# Side-chain requirements at a minibinder interface with FliT

A helical protein surface that mixes hydrocarbon with charged and amide groups poses a double problem: a binder must cover the nonpolar side chains without leaving the polar ones buried and unpaired. The flagellar protein FliT from Gammaproteobacteria presented such a surface to a 78-residue minibinder. All structures and changes in binding described here were predicted by computation, and none was observed experimentally.

The target sequence was: MPSDLQRLDSILADTEKLIQLAQEGEWDTVVKLEKARDTDIQHLFETPPDIEAVVLAEAIQLVLDKNKILTQFLLSQRDSLRMEMSQAGHAHKAINAYLTTVNS

The starting binder sequence was: MTPKEQFKESLELIDKFVEKAKKMDEKEGLKGLILLLIFMQKLTRLALYTTLGGEGEVEKVSKEIEEFAEFLRRFFSQ

Backbone model:
């Protein structure tokens, strides 16, 4: 069973990887990894984490700062995906298929 | 409000409450910071749906974010 610190490390690592995958345009993998990180965050909430407060605060601050970069990048990509030359349904089909199959 | 305005306001809310969460968590364990993580995850999902064109999902998650933001304001006001 992963420790609370291992879970927090995974959340941080996933956040870094989400930024990298988004920059590479690997949207299917971005969607899958986002769901995995969500699960880890939910599990961290299930019990009070057994982590020294200063360590946890610094790690969470780092996750929040990096996720700000991720969300700003995701929003900037919307205009690029709507370019007149873009092919219909690529990224949108991936996320819709993901949502319909994995949210059950 | 527009999704862009909601993102800006929500990011500012996280920045505002981080210091309060750290202070609370020194005394009571780590509920404040975990709540901010949960809020951040909802924002990430909103950004993802907005970027990839899930309009119905955008509206749903946007409403969840508004309700959670209201909860956070009350939680950190105590």
């Amino acid at each position: 069973m992963p420790s609370d610190l291992q879970r927090l490390d995974s959340i941080l690592a996933d956040t870094e990887k989400l930024i990298q995958l988004a920059q590479e345009g690997e949207w299917d993998t971005v969607v899958k990894l986002e769901k995995a990180r969500d699960t880890d965050i939910q599990h961290l909430f299930e019990t009070p984490p057994d982590i020294e407060a200063v360590v946890l605060a610094e790690a969470i601050q780092l996750v929040l700062d990096k996720n700000k970069i991720l969300t700003q990048f995701l929003l900037s990509q919307r205009d690029s995906l709507r370019m007149e030359m873009s092919q219909a349904g690529h990224a949108h089909k991936a996320i819709n298929a993901y949502l319909t199959t994995v949210n059950s | 409000m527009t999704p862009k305005e909601q993102f800006k306001e929500s990011l500012e809310l996280i920045d505002k409450f981080v210091e309060k969460a750290k202070k609370m968590d020194e005394k009571e364990g780590l509920k404040g910071l975990i709540l901010l993580l949960i809020f951040m995850q909802k924002l990430t999902r909103l950004a993802l749906y907005t970027t990839l064109g899930g309009e119905g999902e955008v509206e749903k998650v946007s409403k969840e974010i508004e309700e959670f933001a209201e909860f956070l304001r009350r939680f950190f006001s105590q």

Each trial made a pair of swaps in the binder and was compared with the parent sequence, meaning the best design up to that point.

## Helix 2 and its neighbors

Trial 1, I34L/Q41R, ranked worse than the starting design. Leucine 34 kept the contacts with target F45 and P49 and added L44 and I60. Arginine 41 formed a salt bridge with target D38 but gave up the glutamine's hydrogen bond to target R37. Placing a cation near that arginine may have cost more than the new contacts returned.

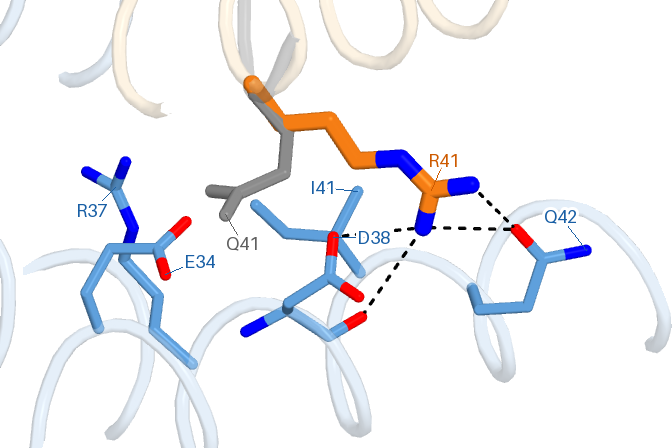
Q41R among target R37, D38, I41 and Q42, with the old side chain gray, the new one orange and target residues blue. These views use one predicted model apiece and draw its polar contacts as dashes; the discussion ignores those that don't recur across predictions.

In trial 2, L33I/L35I was inferior by the score. Binder L33 had rested against target A57 and I60, whereas isoleucine, which branches nearer the backbone, met I60 and L64. Position 35 lost only a glancing contact with target F45, making the altered fit at 33 the likelier cause.

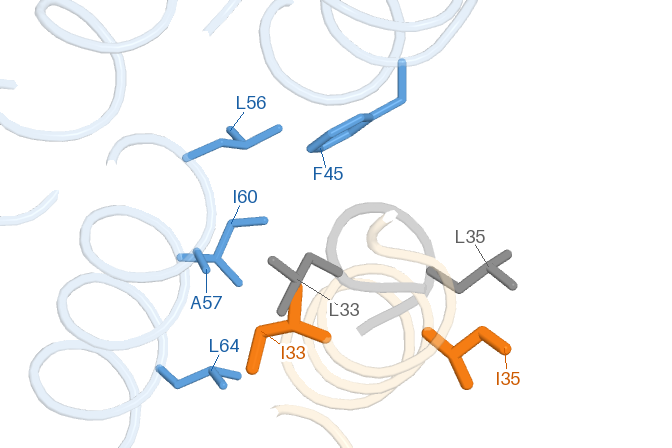
L33I and L35I with target F45, A57, I60 and L64.

The V18T/Y49E swaps of trial 3 were computed to be unfavorable. Position 18, on helix 1, was marginal to the interface with either residue. On helix 2, glutamate lost the tyrosine's contact with target L99, plausibly because a carboxylate is a poor partner for leucine.

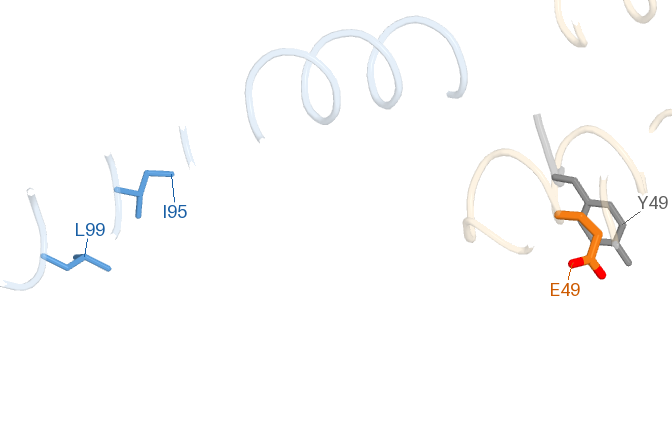
Y49E with target I95 and L99.

Trial 4, I14M/L33V, ranked far worse. In the parent sequence, I14 on helix 1 lay against target L64, and L33 covered target A57 and I60. The variant could not be placed reliably on FliT, so no new contacts were available to explain the loss.

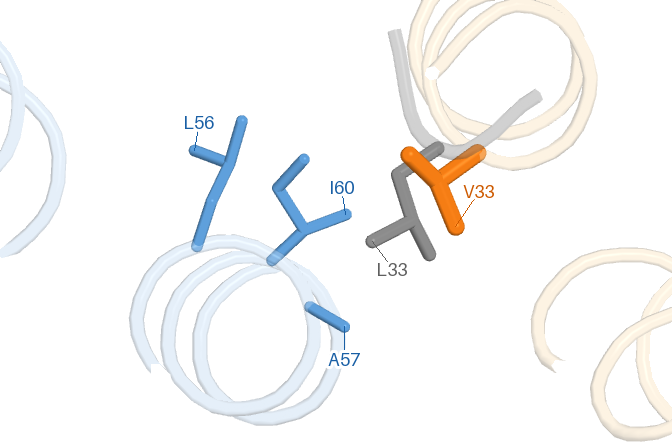
L33V with target L56, A57 and I60.

R45K/A47G, in trial 5, was inferior by the score. Arginine had paired with both target E34 and D38, while lysine reached only D38. Glycine removed the methyl group that had nestled among target T71, L74 and L75, and it generally destabilizes helices. Either swap could have been responsible.

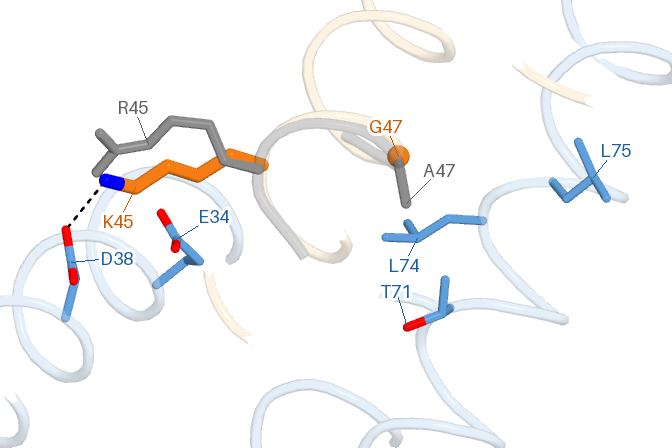
R45K and A47G with target E34, D38, T71, L74 and L75.

Trial 6 combined L33A/T44I and ranked worse. Alanine scarcely reached target I60, leaving the leucine's patch largely uncovered. Isoleucine 44 lay against target E34, N67 and L70 but had no hydroxyl to keep the threonine's hydrogen bonds to target R37 and N67.

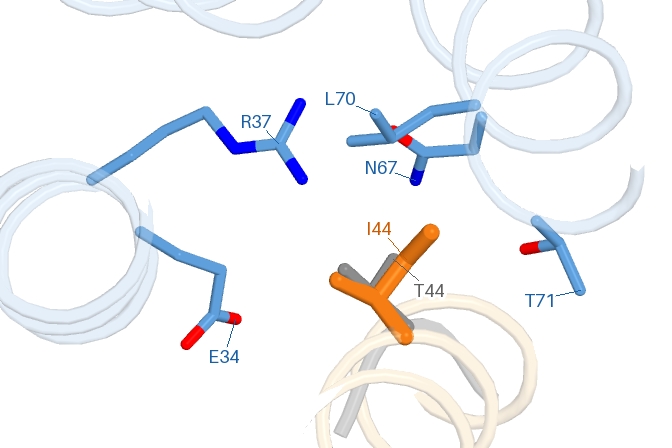
T44I with target E34, R37, N67 and L70.

In trial 7, Q41M/L52I ranked about level, and the starting design remained the parent sequence. Methionine replaced the hydrogen bond to target R37 with packing against R37, I41 and N67, while binder residue 52 moved from target I95 to W27. That hydrogen bond appeared replaceable, unless the swaps offset each other.

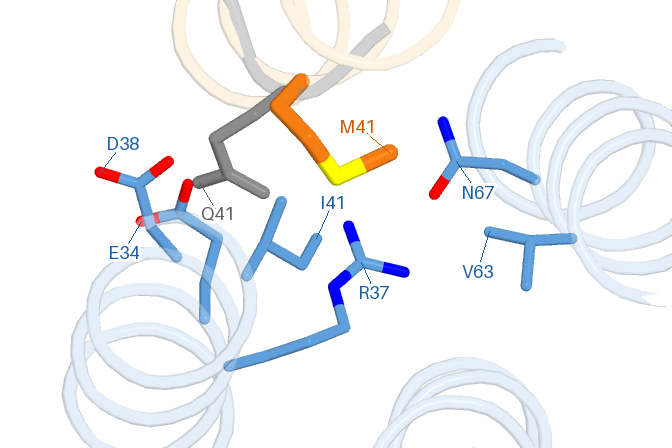
Q41M with target R37, D38, I41 and N67.

## The end of helix 2 and the polar patch

Trial 8, T51L/G54W, was far superior by the score. Threonine 51, near the end of helix 2, had hydrogen-bonded to the backbone of target L74; leucine instead lay against target W27, Q77 and R78. In the following loop, tryptophan reached target V31, where glycine had made no lasting contact. Wider burial of nonpolar surface probably outweighed the lost bond. Both swaps entered the parent sequence.

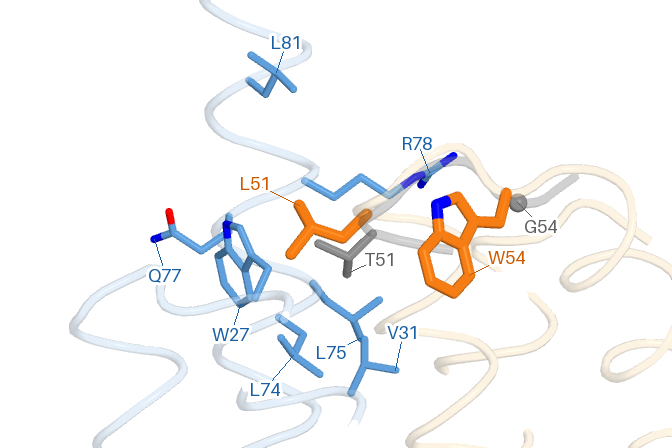
T51L and G54W with target W27, V31, L74, Q77 and R78.

V18E/Q41N, in trial 9, was computed to be roughly neutral and was not retained. Glutamate 18 gained a hydrogen bond to target Q61 and a salt bridge to K68, but approached the like charge of target D65. Asparagine 41 bonded to target E34, R37 and D38 while losing the glutamine's contact with I41. Repulsion and the cost of shedding water may have cancelled the added bonds.

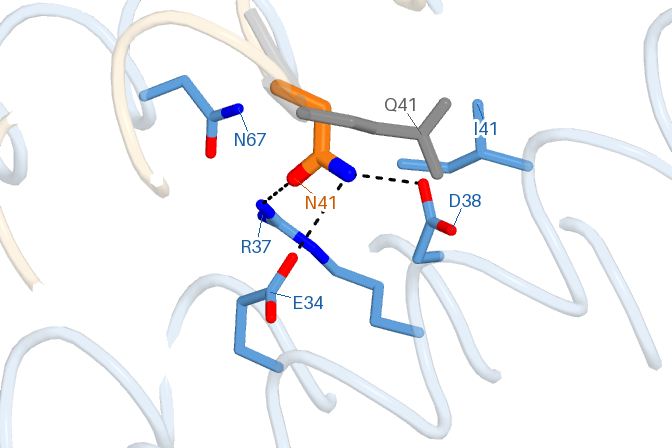
Q41N with target E34, R37, D38 and I41.

Trial 10, R45Y/L52T, ranked far worse. Tyrosine offered a hydrogen bond to target D38 in place of salt bridges to E34 and D38. Residue 52 left target W27 for L99, and binder W54 lost target V31. Both charge pairing and the packing around the helix end thus seemed to suffer.

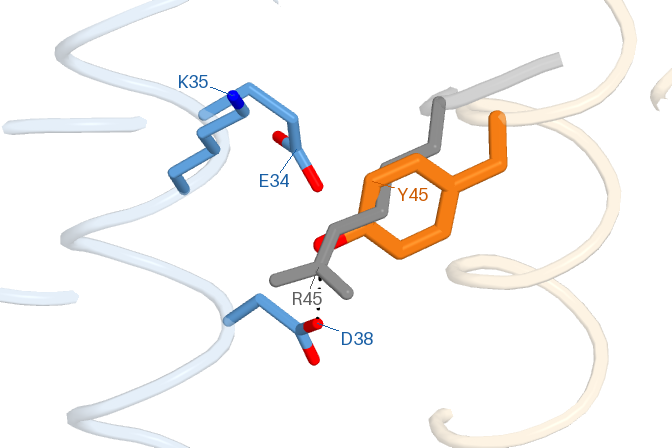
R45Y with target E34, K35 and D38.

In trial 11, T44F/Y49N was computed to be unfavorable. Phenylalanine contacted target E34, L70 and L74 at the expense of the hydrogen bond to N67, and residue 49 lost a faint contact with target K35. The ring may have been too bulky for this partly polar site.

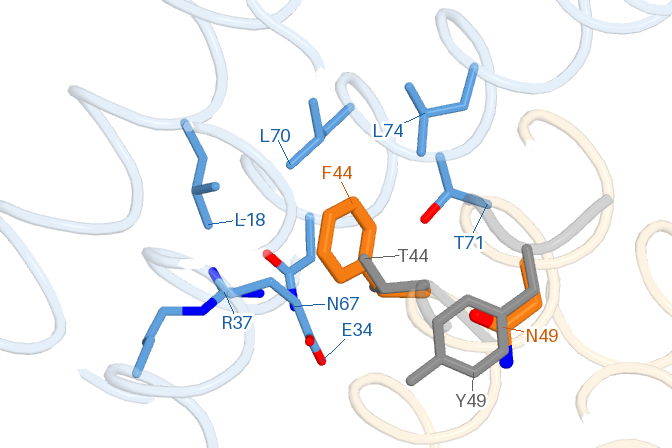
T44F and Y49N with target E34, N67, L70 and L74.

## The start and middle of helix 2

The V18F/E26F pair of trial 12 was far inferior by the score. Phenylalanine 18 settled against target Q61 and L64, which valine had only grazed, and residue 26 extended its reach from target A53 to V54 and A57. These added contacts did not explain the result.

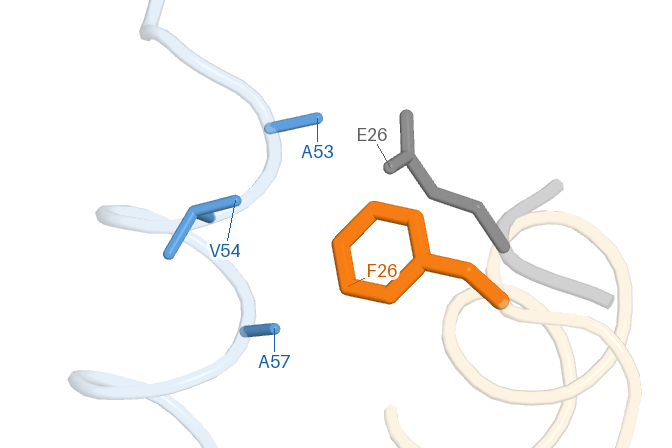
E26F with target A53, V54 and A57.

Trial 13, M40S/L43V, ranked better, and both swaps were carried forward. Methionine had lain across target R37, L64 and N67, whereas serine hydrogen-bonded to N67. Binder Q41 gained bonds to target R37 and N67, although binder T44 lost its own to N67. Residue 43 still only brushed target T71, so the reorganized polar network was the more plausible source of the gain.

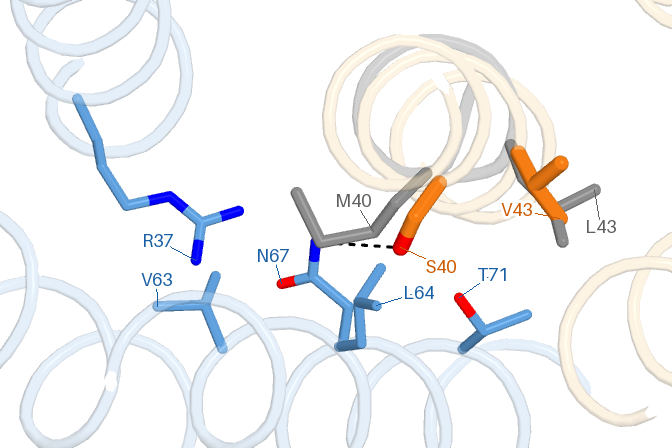
M40S and L43V with target R37, L64, N67 and T71.

In trial 14, L36F/Q41R was computed to be strongly unfavorable. Residue 36 contacted target L64 as before. Arginine 41 again paired with target D38, but surrendered the glutamine's hydrogen bonds to R37 and N67 and its contact with I41. As in trial 1, a salt bridge seemed a poor exchange here.

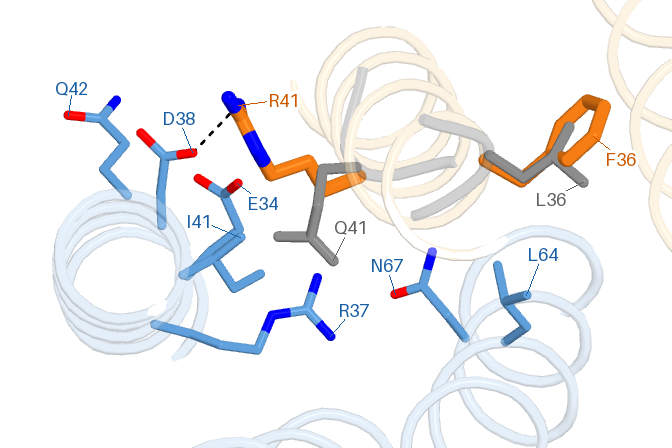
Q41R and L36F with target R37, D38, I41, L64 and N67.

## The nonpolar patches and the rim

Trial 15, L33I/A47L, ranked far worse. Isoleucine 33 held target I60 but lost A57 and Q61. Leucine 47 met the same target residues as alanine (T71, L74 and L75), while binder T44 lost its hydrogen bond to T71, suggesting crowding where a methyl group had sufficed.

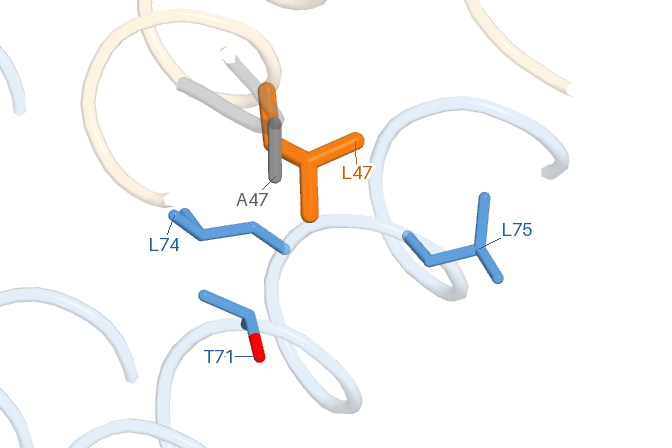
A47L with target T71, L74 and L75.

L33V/L37T, in trial 16, was far inferior by the score. Valine 33 retained only target I60. Binder L37 had spanned target I41, F45, I60, V63 and L64, but threonine reached just I41 and V63, and the binder shifted on the target. Shortening both leucines probably undermined the hydrophobic core of the interface.

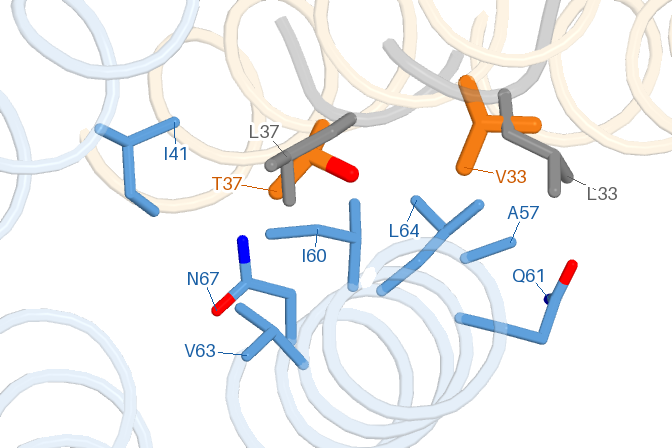
L37T and L33V with target I41, A57, I60, V63 and L64.

Trial 17, L35A/T44V, left the ranking essentially unchanged and was not retained. Position 35 had no persistent target contact with either residue. Valine 44 lost the hydrogen bond to target T71 but lay against N67 and L70. Since valine matches threonine in shape, and the variants with isoleucine or phenylalanine had ranked worse, size appeared to matter more than the hydroxyl.

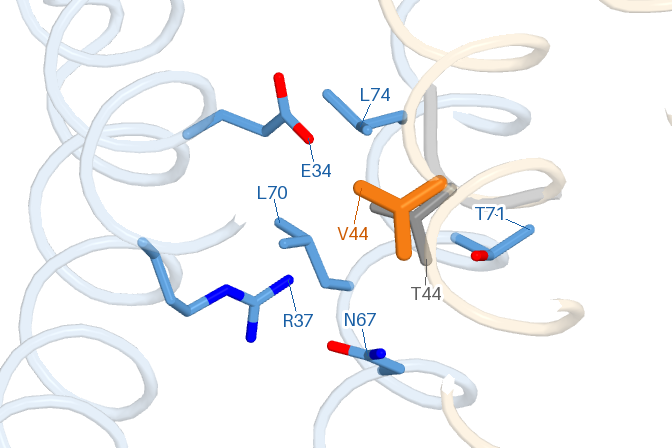
T44V with target N67, L70 and T71.

In trial 18, V43I/W54K ranked about the same as the parent sequence, which was kept. Residue 43 stayed at the fringe of target T71, and lysine lost the tryptophan's contact with target V31. This tolerance suggested that T51L had supplied much of the gain in trial 8, although it was never tested alone.

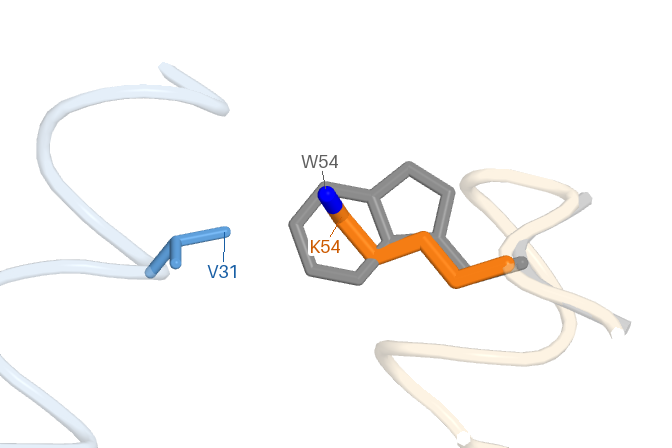
W54K with target V31.

## The interface as a whole

The best design came from trial 13, carried M40S/L43V/T51L/G54W, and ranked far better than the start, with a confidently predicted interface.

Its sequence was: MTPKEQFKESLELIDKFVEKAKKMDEKEGLKGLILLLIFSQKVTRLALYTLLGWEGEVEKVSKEIEEFAEFLRRFFSQ

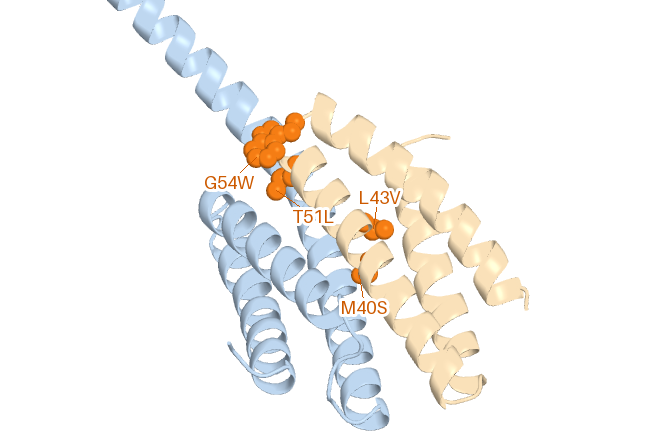
The final complex, with the target pale blue, the binder pale orange and side chains that differ from the start as orange spheres.

Because the swaps came in pairs, preferences at single positions remained inferences. The predictions favored an interface carried by helix 2, supported from helix 1 by F7 and L11 against target T71 and by D15 paired with target K68. They favored leucines at binder positions 33 and 37 over the nonpolar patch around target I60, and another at 51 beside target W27. Between these anchors, they favored serine at 40 facing target N67, an uncharged residue such as glutamine at 41, threonine or valine at 44, arginine at 45 for target E34 and D38, and alanine at 47. Binder positions 35, 43 and 54 appeared more permissive.

The predictions disfavored designs with shorter or beta-branched residues at 33 and 37, arginine at 41, bulk at 44, lysine or tyrosine at 45, glycine or leucine at 47, or phenylalanines at both 18 and 26. Matching the local size and charge of the FliT surface was a better guide to predicted binding than adding contacts.